# Reading a minibinder's interface with a dodecin domain protein

The starting design is an 85-residue minibinder that lays one helix and one strand against its target, a dodecin domain-containing protein from Gammaproteobacteria. All structures and binding outcomes here are computed, and none has been measured.

Target: MMSVSSVSNVSAASPVSFQDALQKGYARASQTLRGIETIEIVAERANVEAGEVKEYVVDLKIVFTLEK

Starting design: MTERETRLRLVDEMLRARADMTVRYQAGSRSVELLDRSVDPDDPNIIRQRMRLRYADGRTEIVTATARLAPDGVSIEVDRVPEPN

Modelled complex:
């Protein structure tokens, strides 16, 4: 076994969209992690107030390689 | 019209967004296909949807999304099970 994979769990939110929340979460992870190999969307939440979505939230599982 | 109907439409929107984001961000994935959808027999606020995630290398996984409807919103969590090659 030549490499080791690790997992980081990230939650990100956006008042705009799930795509924006994910992009922000990915960008943040990219600042601290090297060798990102996969991103899994584990959970999603839409927080609603007064009939409108107030906040879009995504939970990500990010798999990365420590020796890249 | 009803709060429940609004929440169900939101679930549909969330699952479509998930499919698009999966193809865009999950390396090697190519498509997400709806298999079935059902309401939990014991709790009408729990909806389950099974989908097949297909990868460019031909692998597939079954993804089961469990949506919970609540007054303060909707949440979805998933489980993935690889299918044999």
């Amino acid at each position: 076994m030549m490499s080791v994979s690790s997992v980081s769990n990230v939650s990100a939110a956006s008042p705009v969209s799930f795509q924006d929340a994910l992009q922000k979460g990915y960008a943040r992870a990219s600042q601290t992690l090297r060798g990102i190999e996969t991103i899994e969307i584990v959970a999603e939440r839409a927080n609603v107030e007064a009939g409108e979505v107030k906040e879009y939230v995504v939970d990500l599982k990010i798999v990365f390689t420590l020796e890249k | 019209m009803t709060e429940r109907e609004t929440r169900l439409r939101l679930v549909d929107e969330m699952l479509r967004a998930r499919a698009d984001m999966t193809v865009r961000y999950q390396a090697g994935s190519r498509s997400v296909e709806l298999l079935d959808r059902s309401v939990d027999p014991d709790d009408p606020n729990i909806i389950r949807q099974r989908m097949r995630l297909r990868y460019a290398d031909g692998r597939t996984e079954i993804v089961t999304a469990t949506a919970r409807l609540a007054p303060d919103g909707v949440s979805i969590e998933v489980d993935r099970v690889p299918e044999p090659n």

The binder's fourth strand pairs with a target strand: its Val74, Ile76 and Val78 form backbone hydrogen bonds with target Ala46, Glu44 and Val42. Alongside, the binder's first helix presents Arg7, Leu10, Met14, Arg18, Met21 and Tyr25 to the target's strands and helix. Each variant makes one swap in the parent, the best design so far.

## Ala17 to Leu

The predicted affinity of the Ala17 to Leu variant comes out far behind the parent's. On the binder's first helix, alanine only grazes target Phe18. Leucine may be too bulky here, but the variant has no reliable modelled pose in which to check that.

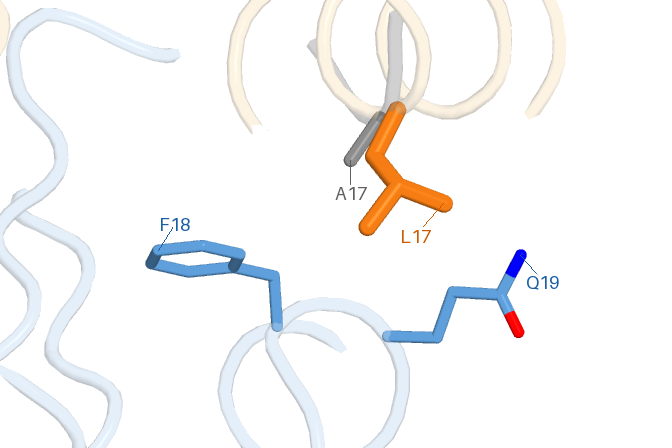
Ala17 to Leu, with the old side chain gray, the new one orange, and target Phe18 and Gln19 blue. In every panel, a dashed line is a polar contact in that particular model; the text follows the consensus of the predictions, so the two can differ.

## Leu34 to Phe

For Leu34 to Phe, the result is a large gain in predicted binding. Neither side chain at this first-strand position steadily touches the target. Elsewhere, binder Arg18 gains a hydrogen bond to the target's Val42 backbone, binder Asp20 bonds to target Gln19, and binder Gln26 meets target Glu40, while some packing on target Val42 and Glu44 goes. The benefit is probably indirect, perhaps through the binder's own fold. This variant becomes the parent.

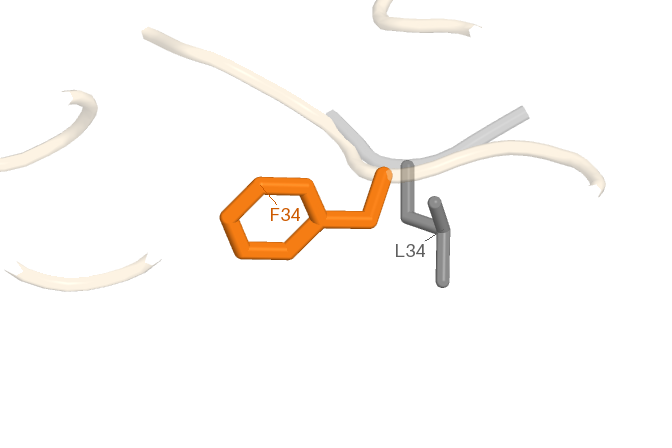
Leu34 to Phe, with no target residue near enough to draw.

## Val78 to Tyr

Relative to the parent, Val78 to Tyr makes the modelled interaction neither stronger nor weaker. Tyrosine keeps the strand's backbone bond, lies against target Val42, Ala43 and Glu44, and hydrogen-bonds to Glu44. Losses may offset this, including binder Arg18's salt bridge to that same glutamate. Valine stays.

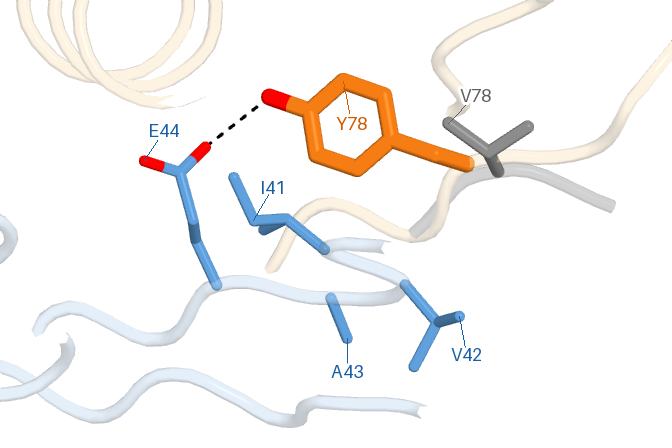
Val78 to Tyr, beside target Ile41, Val42, Ala43 and Glu44.

## Gln26 to Asp

The Gln26 to Asp variant is expected to bind less tightly than the parent. This loop glutamine rests on target Glu40, whereas aspartate merely brushes target Ile39, and neighboring binder Ala27 loses its hold on target Thr38. A shorter, negative side chain plausibly sits poorly beside a glutamate.

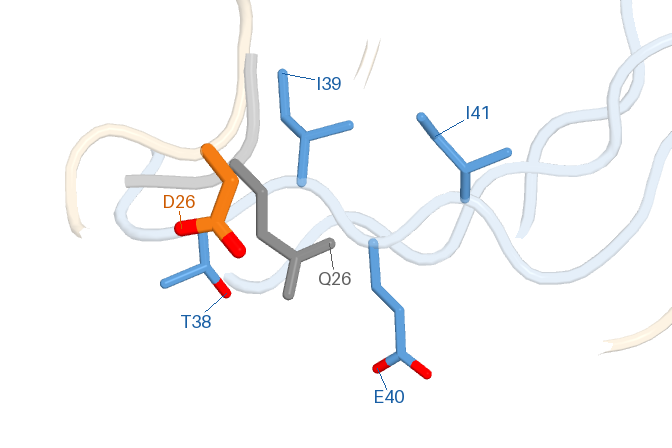
Gln26 to Asp, with target Thr38, Ile39, Glu40 and Ile41.

## Tyr25 to Asp

Set against the parent, Tyr25 to Asp falls behind in computed affinity. The helix tyrosine covers target Leu22 and hydrogen-bonds to target Gln23, but aspartate makes no lasting contact. Nearby binder residues find new contacts, which apparently cannot replace a ring that offers both a nonpolar face and a polar tip.

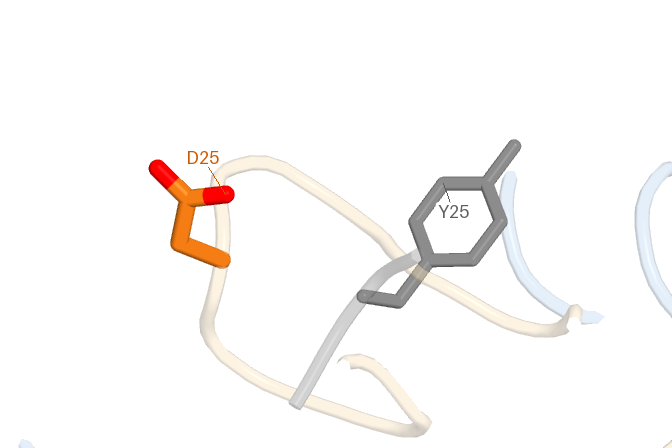
Tyr25 to Asp, with the old binder laid onto the new pose and no target residue close enough to show.

## Val74 to Met

With Val74 to Met, predicted binding takes a large loss relative to the parent. The strand's backbone bond to target Ala46 survives, but binder Arg7 comes away from target Val48, and binder Leu10 from target Ala46. Compact, branched valine suits a strand, and the longer methionine may disturb how the adjacent helix sits.

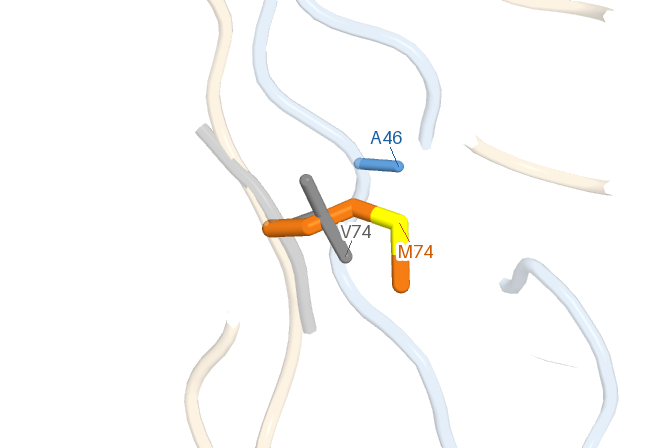
Val74 to Met, next to target Ala46.

## Ser75 to Asp

Ser75 to Asp leaves the modelled interaction about as strong as the parent's. Either residue at this strand position lies against target Arg45. Opposite charges might suggest a salt bridge, but none appears, and serine stays.

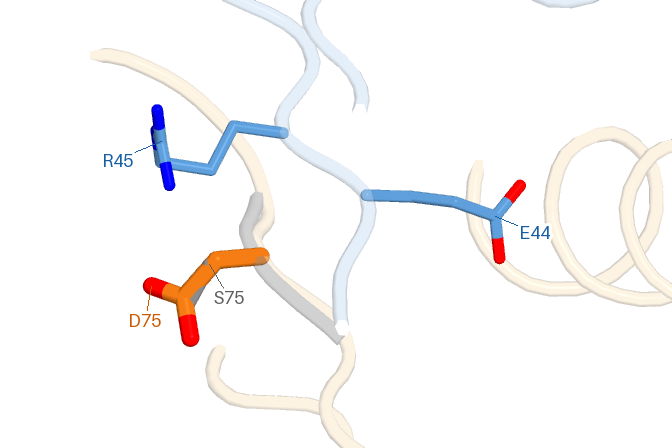
Ser75 to Asp, with target Glu44 and Arg45.

## Met14 to Arg

The Met14 to Arg variant is predicted to bind far less tightly than the parent. Methionine reaches from the helix to nestle among target Phe18, Glu44, Arg45 and Ala46. Burying a positive charge there, near another arginine, is probably costly, though the variant cannot be placed on the target with confidence.

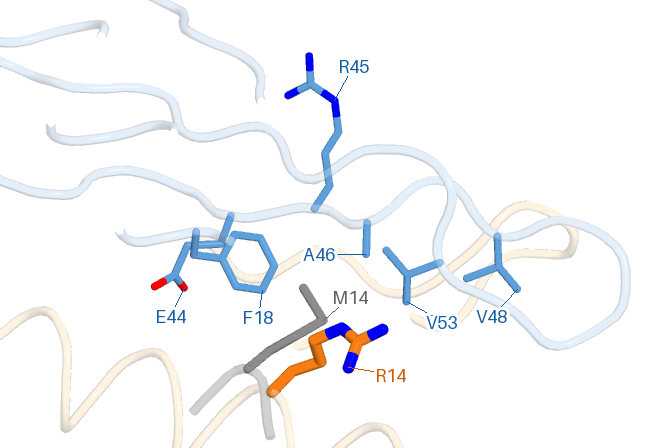
Met14 to Arg, among target Phe18, Glu44, Arg45, Ala46, Val48 and Val53.

## Met21 to Gly

The computed affinity of Met21 to Gly comes out far behind the parent's. This methionine spans Phe18, Gln19 and Leu22 on the target's helix and Ile41 and Val58 on its strands. Glycine only skims target Leu22 and Ile41. Removing the side chain likely leaves a largely nonpolar patch unfilled, and may also loosen the binder's helix.

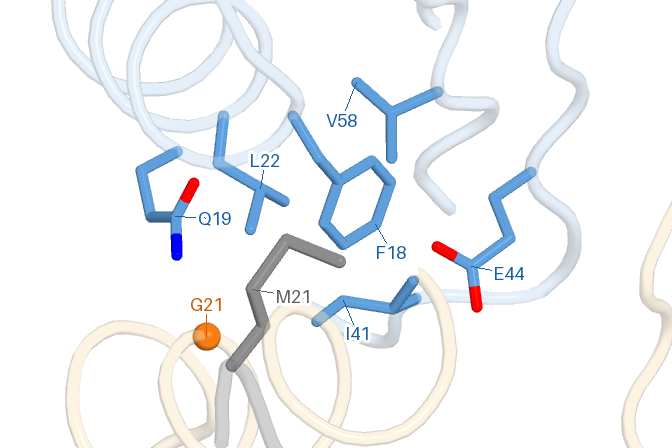
Met21 to Gly, with target Phe18, Gln19, Leu22, Ile41, Glu44 and Val58.

## Arg18 to Phe

For Arg18 to Phe, the result is a gain in predicted binding over the parent. The helix arginine touches target Ile41, hydrogen-bonds to the backbone of target Ile41 and Val42, and forms a salt bridge with target Glu44. Phenylalanine keeps only the Ile41 packing, while binder Arg80 gains packing on target Glu40.

A ring against isoleucine may be worth more than polar bonds that must compete with water. This variant, which also carries Phe34, becomes the parent.

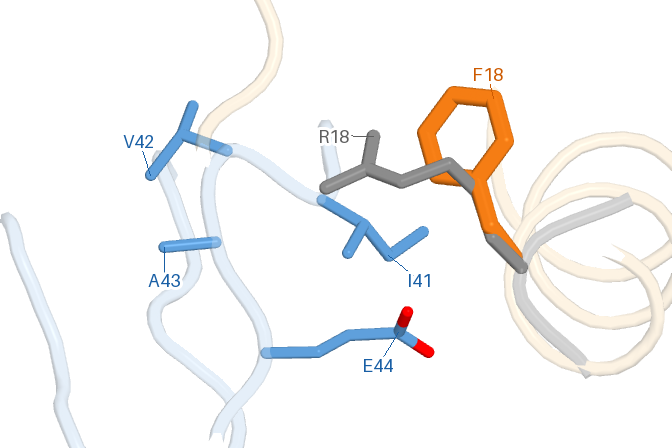
Arg18 to Phe, beside target Ile41, Val42, Ala43 and Glu44.

## Tyr25 to Pro

Relative to the new parent, Tyr25 to Pro weakens the predicted interaction. Contact with target Leu22 and Gln23 disappears, and the following binder loop lets go of target Thr38 and Glu40. Proline may distort the helix end, but aspartate also lost ground here, which points to the missing tyrosine as a shared cause.

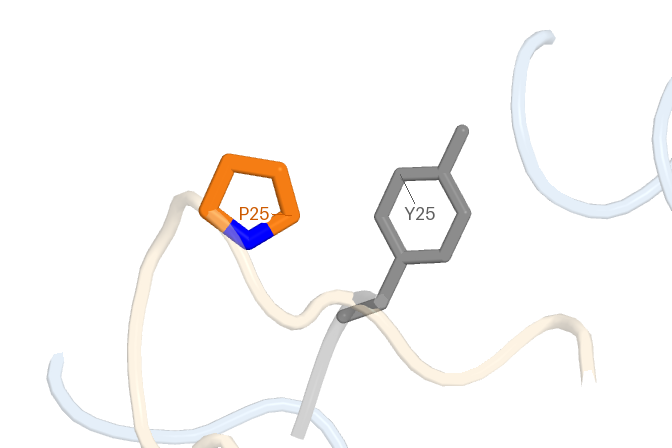
Tyr25 to Pro, with the old binder overlaid on the new pose and no target residue within drawing range.

## Arg80 to Ser

The Arg80 to Ser variant is expected to bind about as well as the parent. The fourth-strand arginine forms a salt bridge with target Glu40 and a hydrogen bond to the target's Ile41 backbone, while serine makes no consistent contact. Those polar bonds seem to add little net benefit. The parent is unchanged.

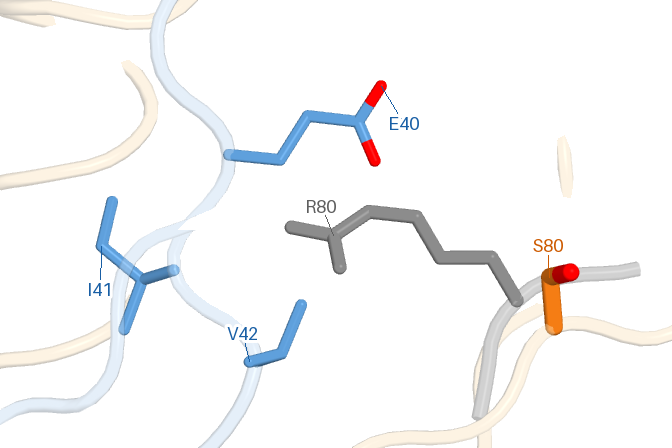
Arg80 to Ser, with target Glu40, Ile41 and Val42.

## Met14 to Phe

In predicted affinity, Met14 to Phe trails far behind the parent. The ring keeps methionine's partners and adds target Tyr56. Along the helix, however, binder Leu10, Met21 and Tyr25 lose contacts with target Ala46, Val58 and Gln23, respectively. Taken with the arginine variant, this suggests the site needs methionine's pliable shape as well as its nonpolar character.

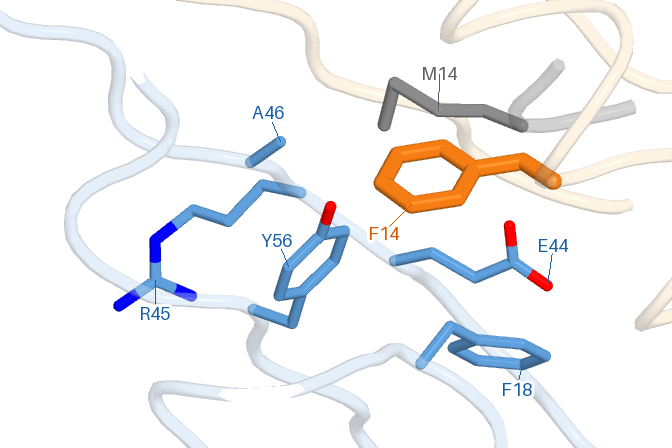
Met14 to Phe, among target Phe18, Glu44, Arg45, Ala46 and Tyr56.

## Val78 to Trp

Computed binding for Val78 to Trp is on a par with the parent's. Tryptophan keeps the backbone bond and packing at target Val42 and extends to target Ala43. As with tyrosine, extra contact brings no clear gain, so backbone pairing may be what matters here. Valine is retained.

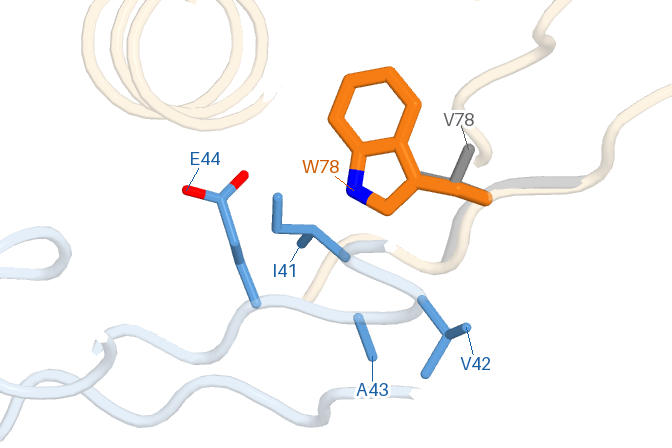
Val78 to Trp, alongside target Ile41, Val42, Ala43 and Glu44.

## Ser75 to Tyr

Ser75 to Tyr makes the modelled interaction neither stronger nor weaker. In this parent, serine hardly reaches target Glu44 and Arg45, whereas tyrosine rests against Arg45. With aspartate also neutral, the position looks tolerant. The swap is not carried forward.

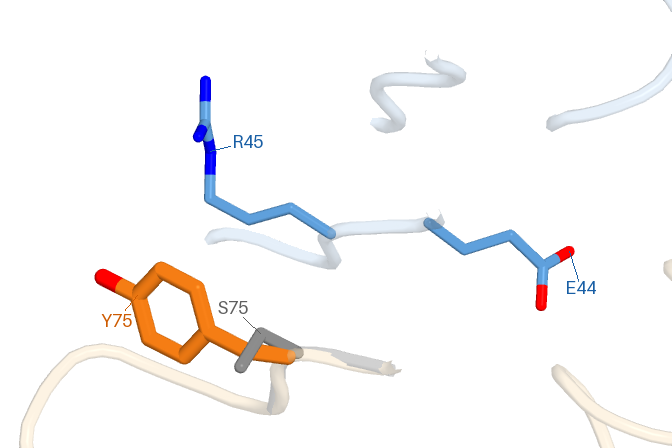
Ser75 to Tyr, near target Glu44 and Arg45.

## Phe18 to Tyr

Swapping the binder's Phe18 to Tyr is expected to give binding about as tight as the parent's. Both rings lie against target Ile41, consistent with the ring being the useful feature. Binder Gln26 loses its contact with target Glu40, and binder Arg80 its bond to target Ile41, at no evident net cost. Phenylalanine stays.

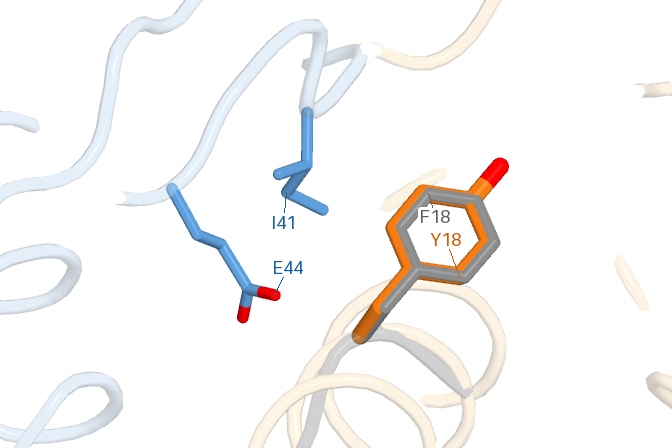
Binder Phe18 to Tyr, with target Ile41 and Glu44.

## The resulting design

The best design overall carries Leu34 to Phe and Arg18 to Phe. It is predicted to bind far better than the start, and its interface is modelled with confidence.

Final design: MTERETRLRLVDEMLRAFADMTVRYQAGSRSVEFLDRSVDPDDPNIIRQRMRLRYADGRTEIVTATARLAPDGVSIEVDRVPEPN

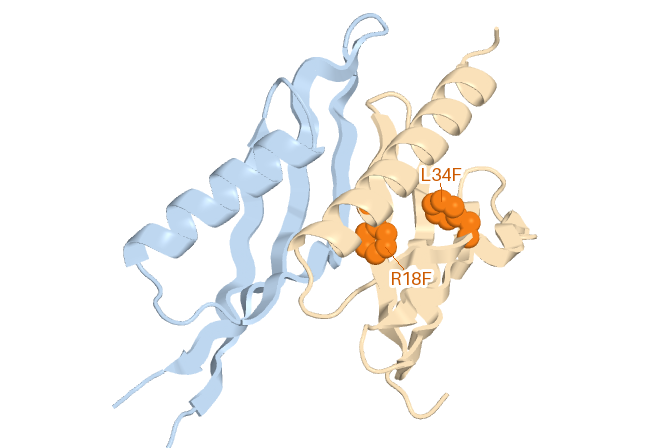
The final complex, with the target pale blue, the binder pale orange, and the side chains from Leu34 to Phe and Arg18 to Phe as orange spheres.

## What this target wants from a binder

The predictions favor a binder that pairs its backbone with the target strand from Val42 to Val48 and sets well-fitted nonpolar side chains beside it. On the binder's helix, that means methionine at 14 and 21, a small residue at 17, an aromatic ring at 18 against target Ile41, and tyrosine at 25 for target Leu22 and Gln23. Beyond the helix, they favor glutamine over aspartate at 26, compact valine at 74, and phenylalanine at 34, which seems to help indirectly.

They disfavor arginine or a rigid ring at binder position 14, longer side chains at 17 or 74, and loss of the large side chains at 21 or 25. Binder positions 75, 78 and 80 tolerate the swaps tried, so adding or removing side-chain contacts there does little to predicted binding.